# Fitting a nanobody to the sheet and loops of a putative esterase

How can a binder cover exposed hydrophobic side chains when charged ones sit right beside them? This site on a putative esterase poses that problem: its strands and loops mix valine, leucine and proline with glutamate and arginine. Burying nonpolar surface is generally favorable, while burying a charge without a partner is costly.

The target sequence: MAEHETVVRWDDGSDVGPGTDELSGLDYMRKVVAGELPESPMSSHAALHVVSAGPGEVSVRCSPDESHFNRIGSVHGGLMCTLLDSALGGAVHTTVPAGTGFTSIDINVSYLRAVFPENAPLLCNARVTKPGRRVAFAEGEVVDARGKTVATATSTFLVFALEDRPRRRG

The starting nanobody: EVQLVESGGGQVETGGSLRLSCQASGSTSRIILMAWFRQRPGKEREFVATIFGLFPSTTYGSSVKGRFTISRDNAKSTVYLQMNSLKPEDTAVYYCYAKRFGSESWGQGTQVTVSS

Predicted complex (target, then binder):
Amino acid sequence: MAEHETVVRWDDGSDVGPGTDELSGLDYMRKVVAGELPESPMSSHAALHVVSAGPGEVSVRCSPDESHFNRIGSVHGGLMCTLLDSALGGAVHTTVPAGTGFTSIDINVSYLRAVFPENAPLLCNARVTKPGRRVAFAEGEVVDARGKTVATATSTFLVFALEDRPRRRG
Amino acid sequence: EVQLVESGGGQVETGGSLRLSCQASGSTSRIILMAWFRQRPGKEREFVATIFGLFPSTTYGSSVKGRFTISRDNAKSTVYLQMNSLKPEDTAVYYCYAKRFGSESWGQGTQVTVSS
């Protein structure tokens, strides 16, 4: 039985997150696209990269490999969900001002086609369908390198002022 | 809506070259990727090549890899397919394709005929 390994590295920025009180969400996401701020630690595990950010919209690239397989040798549906959740949250992030947090409260994913590494790169495009001060709605789709839509999703987010967020403990 | 117009098809001898063009018009700013597909006589439409709009990535079908090159001119909203070392089995109608969020568009196609 051959054993495989991969190395995953991420920045130790656990106290830095969405809705910082110094940057609007759009400015934050544009700095991530520009490489001036780091991707999330999960992005390192899931091979995700934010390639575009605009008002109410983001696009995230994913290049899955064999470490992302399910038991039958296709890309795990959980990776697709992670990609969609990241892009949907990123889209909402671009709509919030400084000092505003958000969190997903659902995600509804439809898997349309099986995905294999030869379908890479995958591109997830997400957009906010309804912004709001308390609740936001977003939708997204994942396309493969041949232009086929392989998954879609919708998601609902809670939006709140960071001053109302429970503090993390050290 | 996006409209796609192909040009550059024609007849060429085996080993020759052709360059196809696809000009997009309409709502082109939201195009995620553009691609070429082809339909050979008696066969189903098959993938030829893709180019993404948001990052520099191209993908080719196995039968054309190394011989065909896809490229784009964003200022002209135009995608090109440079076809070198053409073979009779490359004879097909070539279709331009554009993908946008939630929709897709196809051109009407341009005939390429490679003679022995």

All structures and outcomes here are computed by a model, with nothing measured in the laboratory. Numbering runs sequentially along each chain, without an antibody scheme. Substitutions are always in the nanobody, and the residues they touch belong to the target. Each mutant is built on and compared with the best design so far, called the reference.

## 1. What happens with I32P, L54N and K99S?

In CDR1, Ile32 rests against the target's Leu123 and Asn125. Leu54 in CDR2 covers Val51 and Ser52. Lys99 in CDR3 forms a salt bridge with Glu141, touches Val143 and hydrogen-bonds to Thr149.

The mutant comes out far behind in the prediction, with no reliable placement on the target. Losing nonpolar surface and a charge pair together may be responsible, but the three effects cannot be separated.

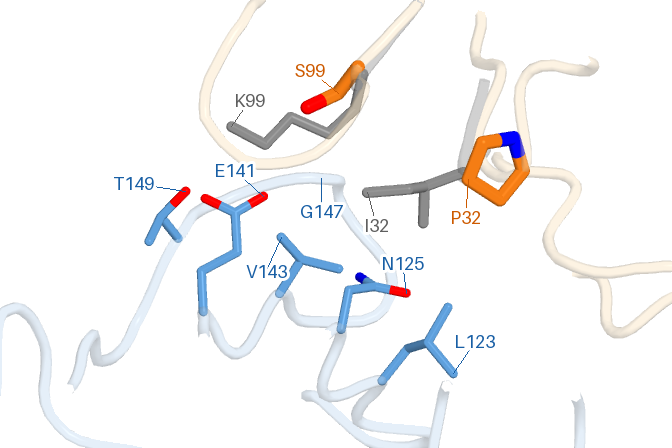
K99S and I32P, overlaid on the earlier pose near target Leu123, Asn125 and Glu141, with old side chains gray, new ones orange and target residues blue. Here and below, any dashes link polar atoms that lie close in one sampled model; the discussion ignores those that don't recur across predictions.

## 2. How do F55I and S57P fare?

Both are in CDR2. Phe55 spans the target's Val51, Arg61, Pro121 and Leu123, while Ser57 only grazes Pro121.

These substitutions are expected to reduce affinity sharply. Pro57 settles against Arg61 and Pro121, but Ile55 merely brushes Arg61, and neighboring Leu54 loses Val51 and Ser52. Isoleucine probably cannot cover what the flat ring did, though proline may also reshape the loop.

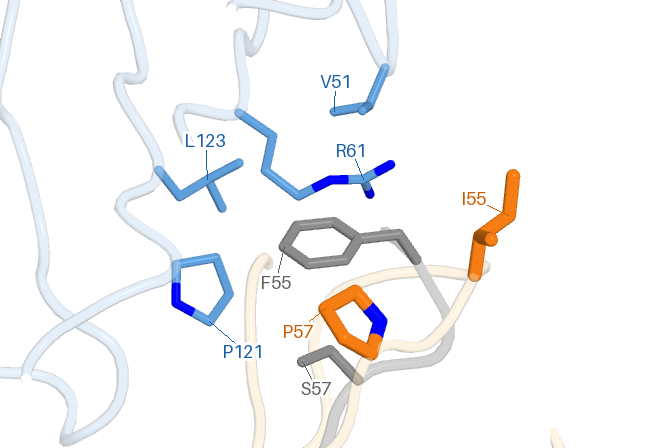
F55I and S57P beside target Val51, Arg61, Pro121 and Leu123.

## 3. What follows from F52V, S57I and T59F?

Phe52 of CDR2 lies over the target's Pro121, Leu123 and Ala145. Ser57 skims Pro121, and Thr59 touches Ala145.

Predicted affinity falls steeply, and the model finds no convincing binding mode. All three new residues are hydrophobic, which suggests that nonpolar bulk must also have a suitable shape and position.

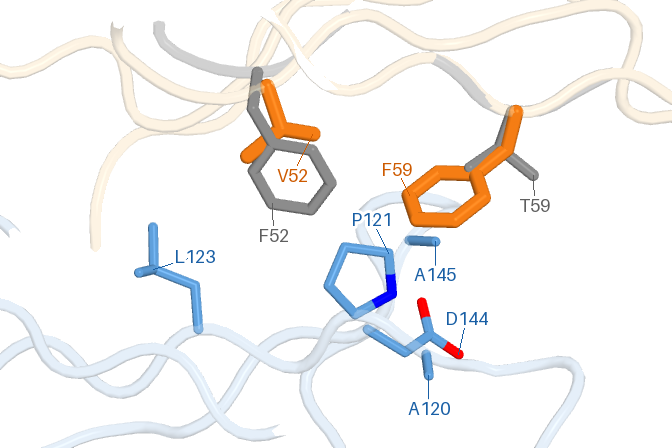
F52V and T59F, overlaid on the earlier pose near target Pro121, Leu123 and Ala145.

## 4. What do I32V and G102F do?

Ile32 contacts the target's Leu123 and Asn125. Gly102 in CDR3 has no side chain and offers only a backbone hydrogen bond to Glu141.

This mutant comes out ahead in the prediction and becomes the reference. Val32 retains just Leu123. Phe102 keeps the backbone bond and lies across Arg127, Glu139, Gly140 and Glu141, while Phe101 shifts from Arg127 and Glu139 toward Glu57 and Ala126. The new ring is the likelier cause, since charged side chains have carbon stems that it can rest on, but neither substitution is tested alone.

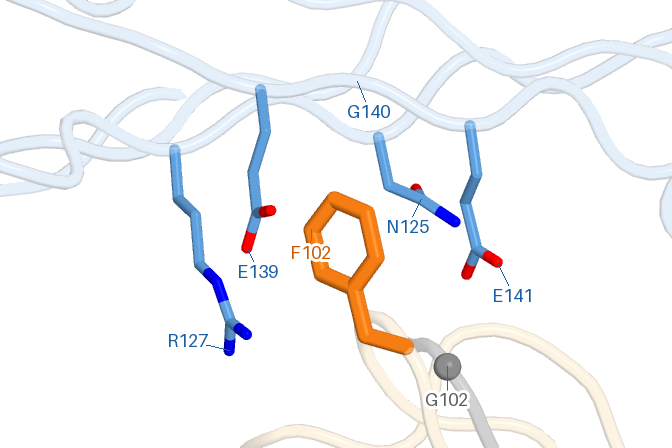
G102F beside target Arg127, Glu139, Gly140 and Glu141.

## 5. What comes of T50R and F55V?

Thr50 in CDR2 nestles against the target's Ala145 and hydrogen-bonds to its backbone. Phe55 now covers Val51, Arg61 and Pro121.

A large loss of affinity is expected, and the complex has no dependable pose. Arginine may be too long for threonine's close fit, and valine too short to replace the ring.

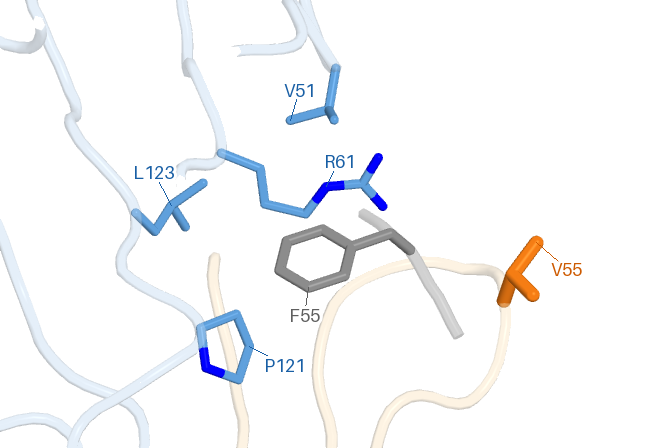
F55V, overlaid on the earlier pose near target Val51, Arg61 and Pro121.

## 6. How does CDR1 respond to V32N and L33F?

Val32 touches the target's Leu123, and Leu33 sits against Gly147.

The prediction puts this mutant far behind, despite new contacts: Asn32 hydrogen-bonds to Asn125, and Phe33 reaches Val143 as well as Gly147. Meanwhile, Phe101 loses Ala126, and the nanobody's Arg30 approaches the target's own Arg30. That repulsion, or an amide pressed against Leu123, may outweigh the additions.

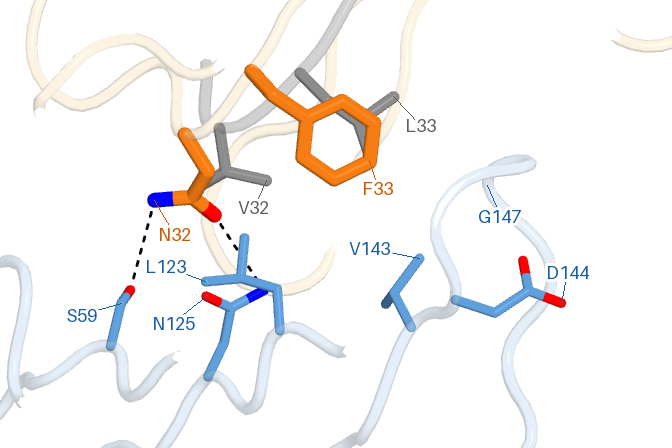
L33F and V32N beside target Leu123, Asn125, Val143 and Gly147.

## 7. What if V32N and L33F are joined by K99H?

Besides Val32 on the target's Leu123 and Leu33 on Gly147, this replaces Lys99, which pairs with Glu141 and touches Val143.

Again the mutant comes out far behind in the prediction, this time without a trustworthy pose. The CDR1 pair already fares badly without K99H, so this says little about histidine itself.

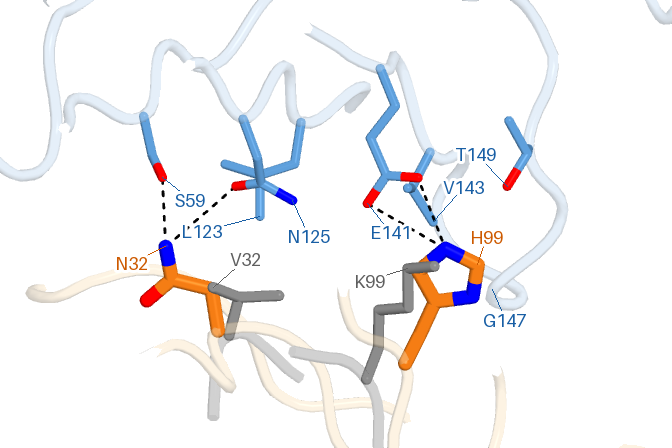
K99H and V32N near target Leu123, Asn125, Glu141 and Val143.

## 8. Where do F52L and F55H lead?

These replace two CDR2 rings: Phe52 on the target's Pro121, Leu123 and Ala145, and Phe55 on Val51, Arg61 and Pro121.

Modelled affinity drops heavily. Leu52 trades Ala145 for Arg61, and His55 leaves Pro121 and hydrogen-bonds to the backbone of target Val33. Thr50, Leu54 and Leu33 each lose packing partners too. The interface seems to slide, suggesting that the phenylalanines help hold it in register.

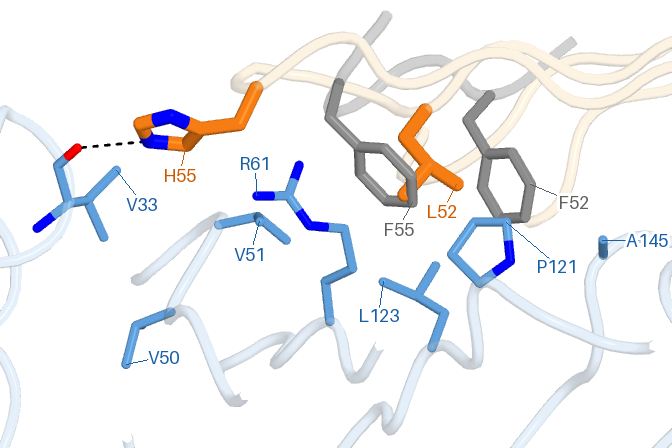
F55H and F52L among target Val33, Val51, Arg61, Pro121 and Leu123.

## 9. What is the effect of T28I, K99H and S103G?

Thr28 in CDR1 and Ser103 in CDR3 make no lasting contact with the target. Lys99 holds the salt bridge to Glu141 and touches Val143.

Together they are expected to enhance affinity, and all three enter the reference. His99 hydrogen-bonds to Glu141 and lies against it and Val143. Phe101 regains Arg127, and Phe102 adds Asn125 and Ala126. The salt bridge thus appears dispensable. Ile28 and Gly103 stay clear of the target but may alter loop shape, so histidine cannot take sole credit.

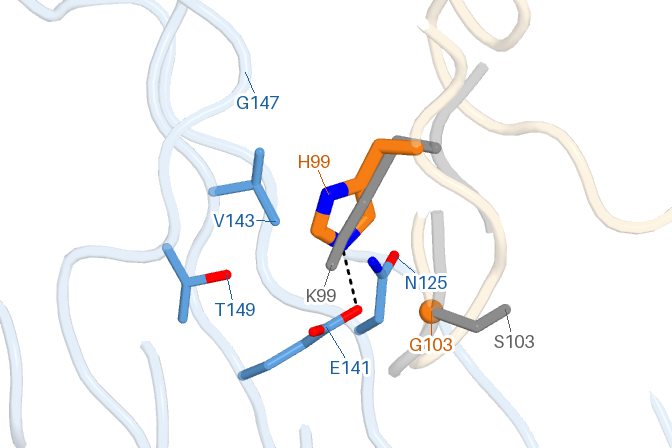
K99H and S103G near target Glu141, Val143 and Thr149.

## 10. How do T50I and H99Y compare with the reference?

Each replaces a hydrogen-bonding residue: Thr50 bonds to the backbone of the target's Ala145, and His99 to Glu141.

The mutant trails by a wide margin in the prediction, and its placement is uncertain. Isoleucine lacks threonine's hydroxyl, and tyrosine may be too long for the space beside Glu141 and Val143.

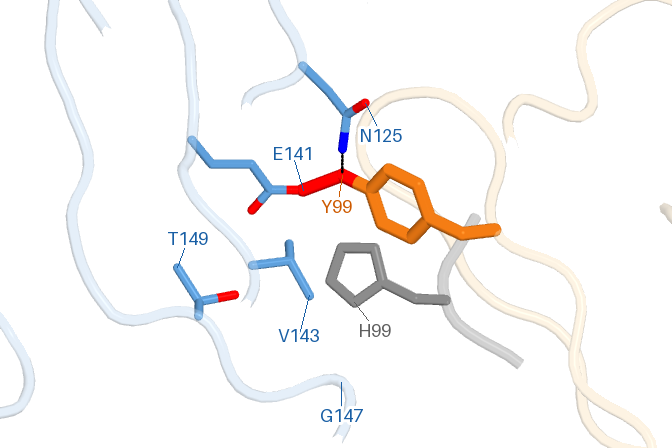
H99Y near target Glu141, Val143 and Thr149.

## 11. What happens with F101L and F102H?

In CDR3, Phe101 covers the target's Glu57 and Asn125 through Arg127. Phe102 covers that same strand segment and Glu139 through Glu141.

The pair is expected to reduce affinity greatly. Leu101 keeps only Asn125, and His102 only Arg127, with the backbone bond to Glu141 gone. This polar stretch apparently favors broad nonpolar rings over smaller side chains.

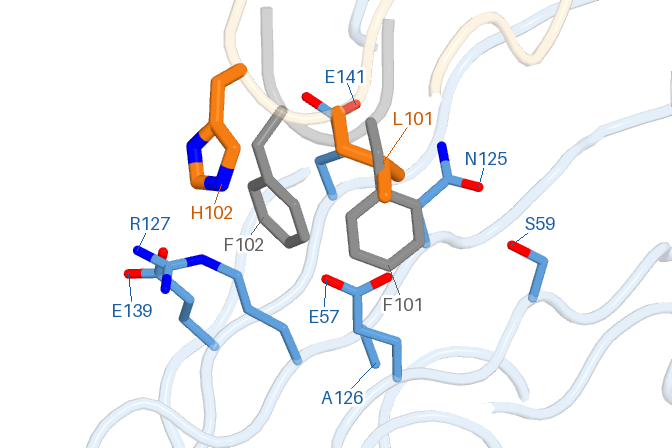
F102H and F101L beside target Glu57, Asn125, Arg127 and Glu141.

## 12. What difference do F55Y and T59S make?

One adds a hydroxyl to Phe55, which meets the target's Val51, Arg61 and Pro121. The other removes a methyl from Thr59, which meets Ala145.

Small as the changes are, the mutant comes out far behind in the prediction. Tyr55 loses Pro121, Ser59 only grazes Ala120 and Ala145, and Phe101 loses Arg127. CDR2 may need a very close fit, although these modest shifts do not fully explain so large a drop.

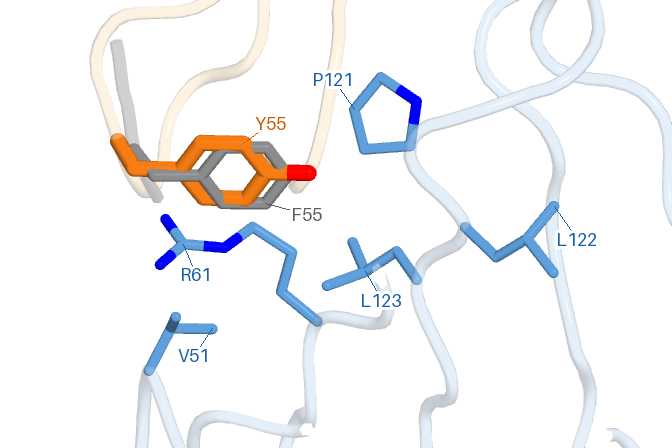
F55Y beside target Val51, Arg61, Pro121 and Leu123.

## 13. How do Y97L and F102K fare?

Tyr97 in CDR3 rests on the target's Gly147 and hydrogen-bonds to its backbone. Phe102 spreads over two strands, including the acidic Glu139 and Glu141.

This mutant comes out behind in the prediction, though less drastically. Lys102 gains a salt bridge with Glu139 and keeps the backbone bond to Glu141, while Phe101 moves toward these glutamates. Leu97 hardly reaches Gly147. An exposed charge pair probably cannot repay the lost ring packing and tyrosine hydrogen bond.

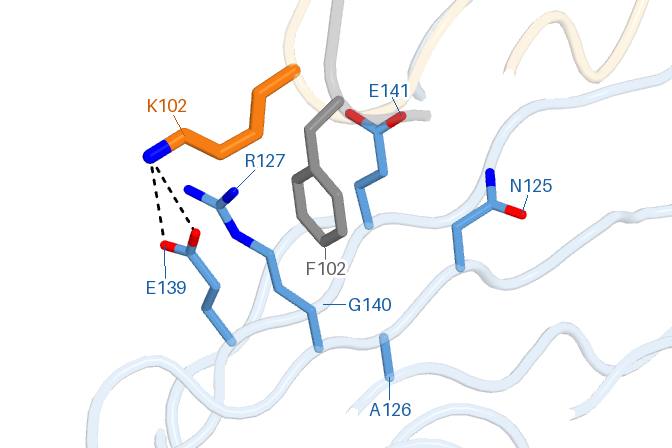
F102K beside target Arg127, Glu139 and Glu141.

## 14. What results from R30K and F55V?

Arg30 in CDR1 forms a salt bridge with the target's Glu57, and Phe55 lies on Val51, Arg61 and Pro121.

Expect a much lower affinity, according to the model. Lys30 preserves the bridge, but Val55 misses Pro121 and Phe101 loses Arg127. Suspicion falls on position 55, where every replacement so far has left Pro121 uncovered or come without a reliable pose.

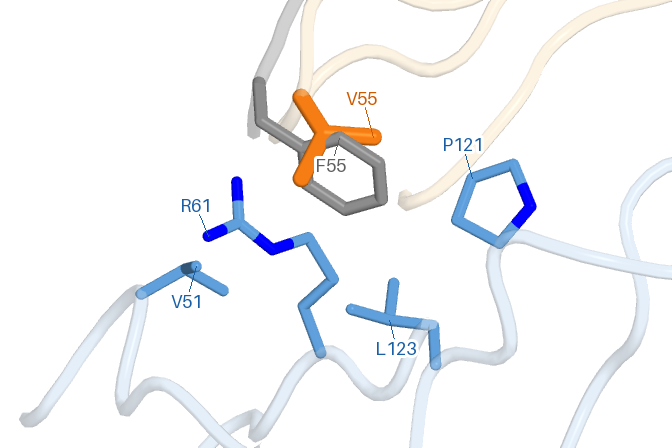
F55V beside target Val51, Arg61 and Pro121.

## 15. What do T50I, F101T and F102S bring?

Thr50 bonds to the backbone of the target's Ala145, while Phe101 and Phe102 together cover the strands from Glu57 across to Glu141.

The computed result is far behind the reference, with no credible docking arrangement. Small hydroxyl-bearing side chains probably leave too much of the sheet bare, and the loss of Thr50's bond may add to the cost.

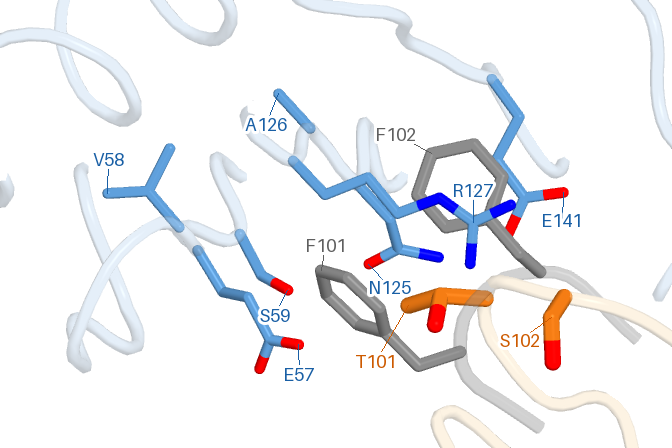
F101T and F102S, overlaid on the earlier pose near target Glu57, Asn125, Arg127 and Glu141.

## 16. What is the effect of G53F and R100L?

Gly53 in CDR2 has no consistent target contact, and Arg100 in CDR3 just brushes the target's Glu141.

The mutant comes out ahead in the prediction and takes over as the reference. Phe53 stays off the target, and Leu100 only skims Asn125 and Glu141. His99 loses its packing against Glu141, as does Phe101 against Ala126. The contacts do not explain the gain; an effect on loop shape is possible.

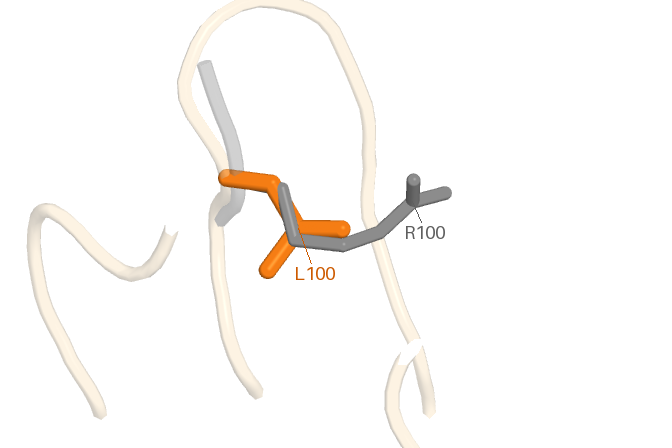
Close-up of R100L, with no target residue near enough to draw.

## 17. How does CDR3 respond to Y97Q and F101N?

Tyr97 both touches and hydrogen-bonds to the target's Gly147. Phe101 lies on Glu57, Asn125 and Arg127.

These substitutions are expected to reduce affinity. Gln97 keeps the hydrogen bond without the packing, and Asn101 retains only Asn125. Both His99 and the backbone of Phe102 lose their bonds to Glu141, suggesting that the replaced rings help position their neighbors.

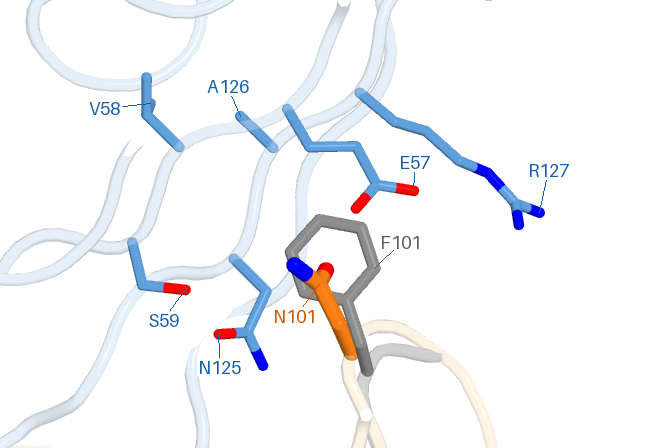
F101N beside target Glu57, Asn125 and Arg127.

## 18. What comes of L33E and S57K?

Leu33 sits against the target's Gly147, and Ser57 lightly touches Pro121.

The prediction leaves this mutant far behind and cannot place it with confidence. Glu33 would bring a charge against a glycine that offers no counter-charge, and Lys57 might be repelled by the target's nearby Arg61.

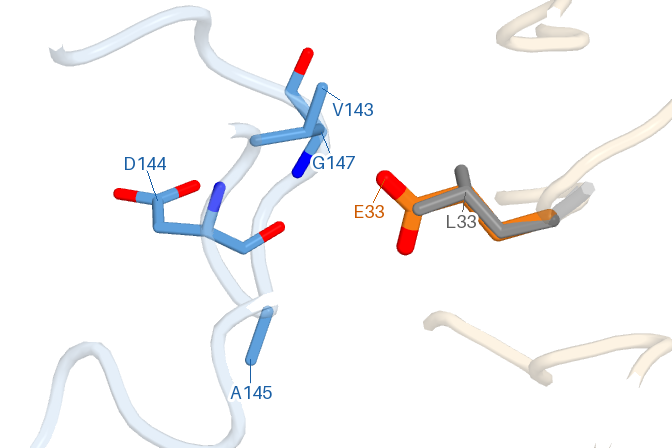
L33E, overlaid on the earlier pose near target Val143, Asp144 and Gly147.

## What this target asks of a binder

The best design is mutant 16, which carries T28I, I32V, G53F, K99H, R100L, G102F and S103G. It comes out far ahead of the start in the prediction, with a confidently modelled interface.

Its sequence: EVQLVESGGGQVETGGSLRLSCQASGSISRIVLMAWFRQRPGKEREFVATIFFLFPSTTYGSSVKGRFTISRDNAKSTVYLQMNSLKPEDTAVYYCYAHLFFGESWGQGTQVTVSS

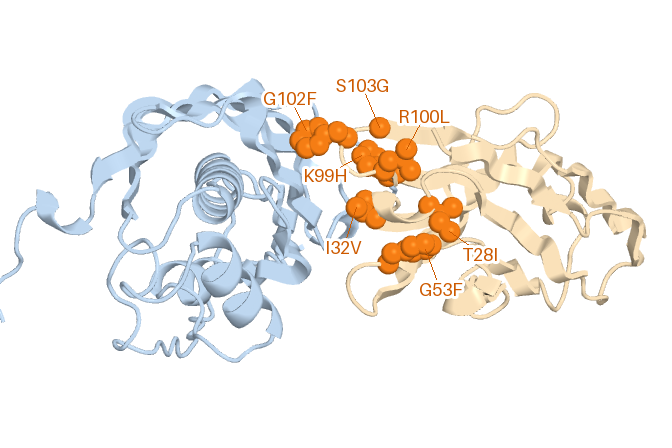
The whole final complex, with the target pale blue, the nanobody pale orange and side chains that differ from the start as orange spheres.

The predictions favor two clusters of nonpolar side chains. In CDR2, Phe52, Leu54 and Phe55 cover the target's Val51, Arg61, Pro121 and Leu123, with Val32 of CDR1 also on Leu123. In CDR3, Phe101 and Phe102 lie across the polar strands bearing Asn125, Arg127, Glu139 and Glu141.

Around these, the favored design uses well-placed polar groups. Thr50 and Tyr97 bond to the backbone of the target's Ala145 and Gly147, His99 and the backbone of Phe102 bond to Glu141, and Arg30 pairs with Glu57. Leu33, Thr59 and framework Phe47 pack against the target loop from Ala145 to Gly147.

Because substitutions always come in groups, advice on any single position remains an inference. The predictions argue against shrinking the contacting rings or making them more polar, removing the hydroxyl at 50, and putting a charge or a larger ring at 33. They also discourage giving up broad packing for one new hydrogen bond or salt bridge, even where the target looks polar.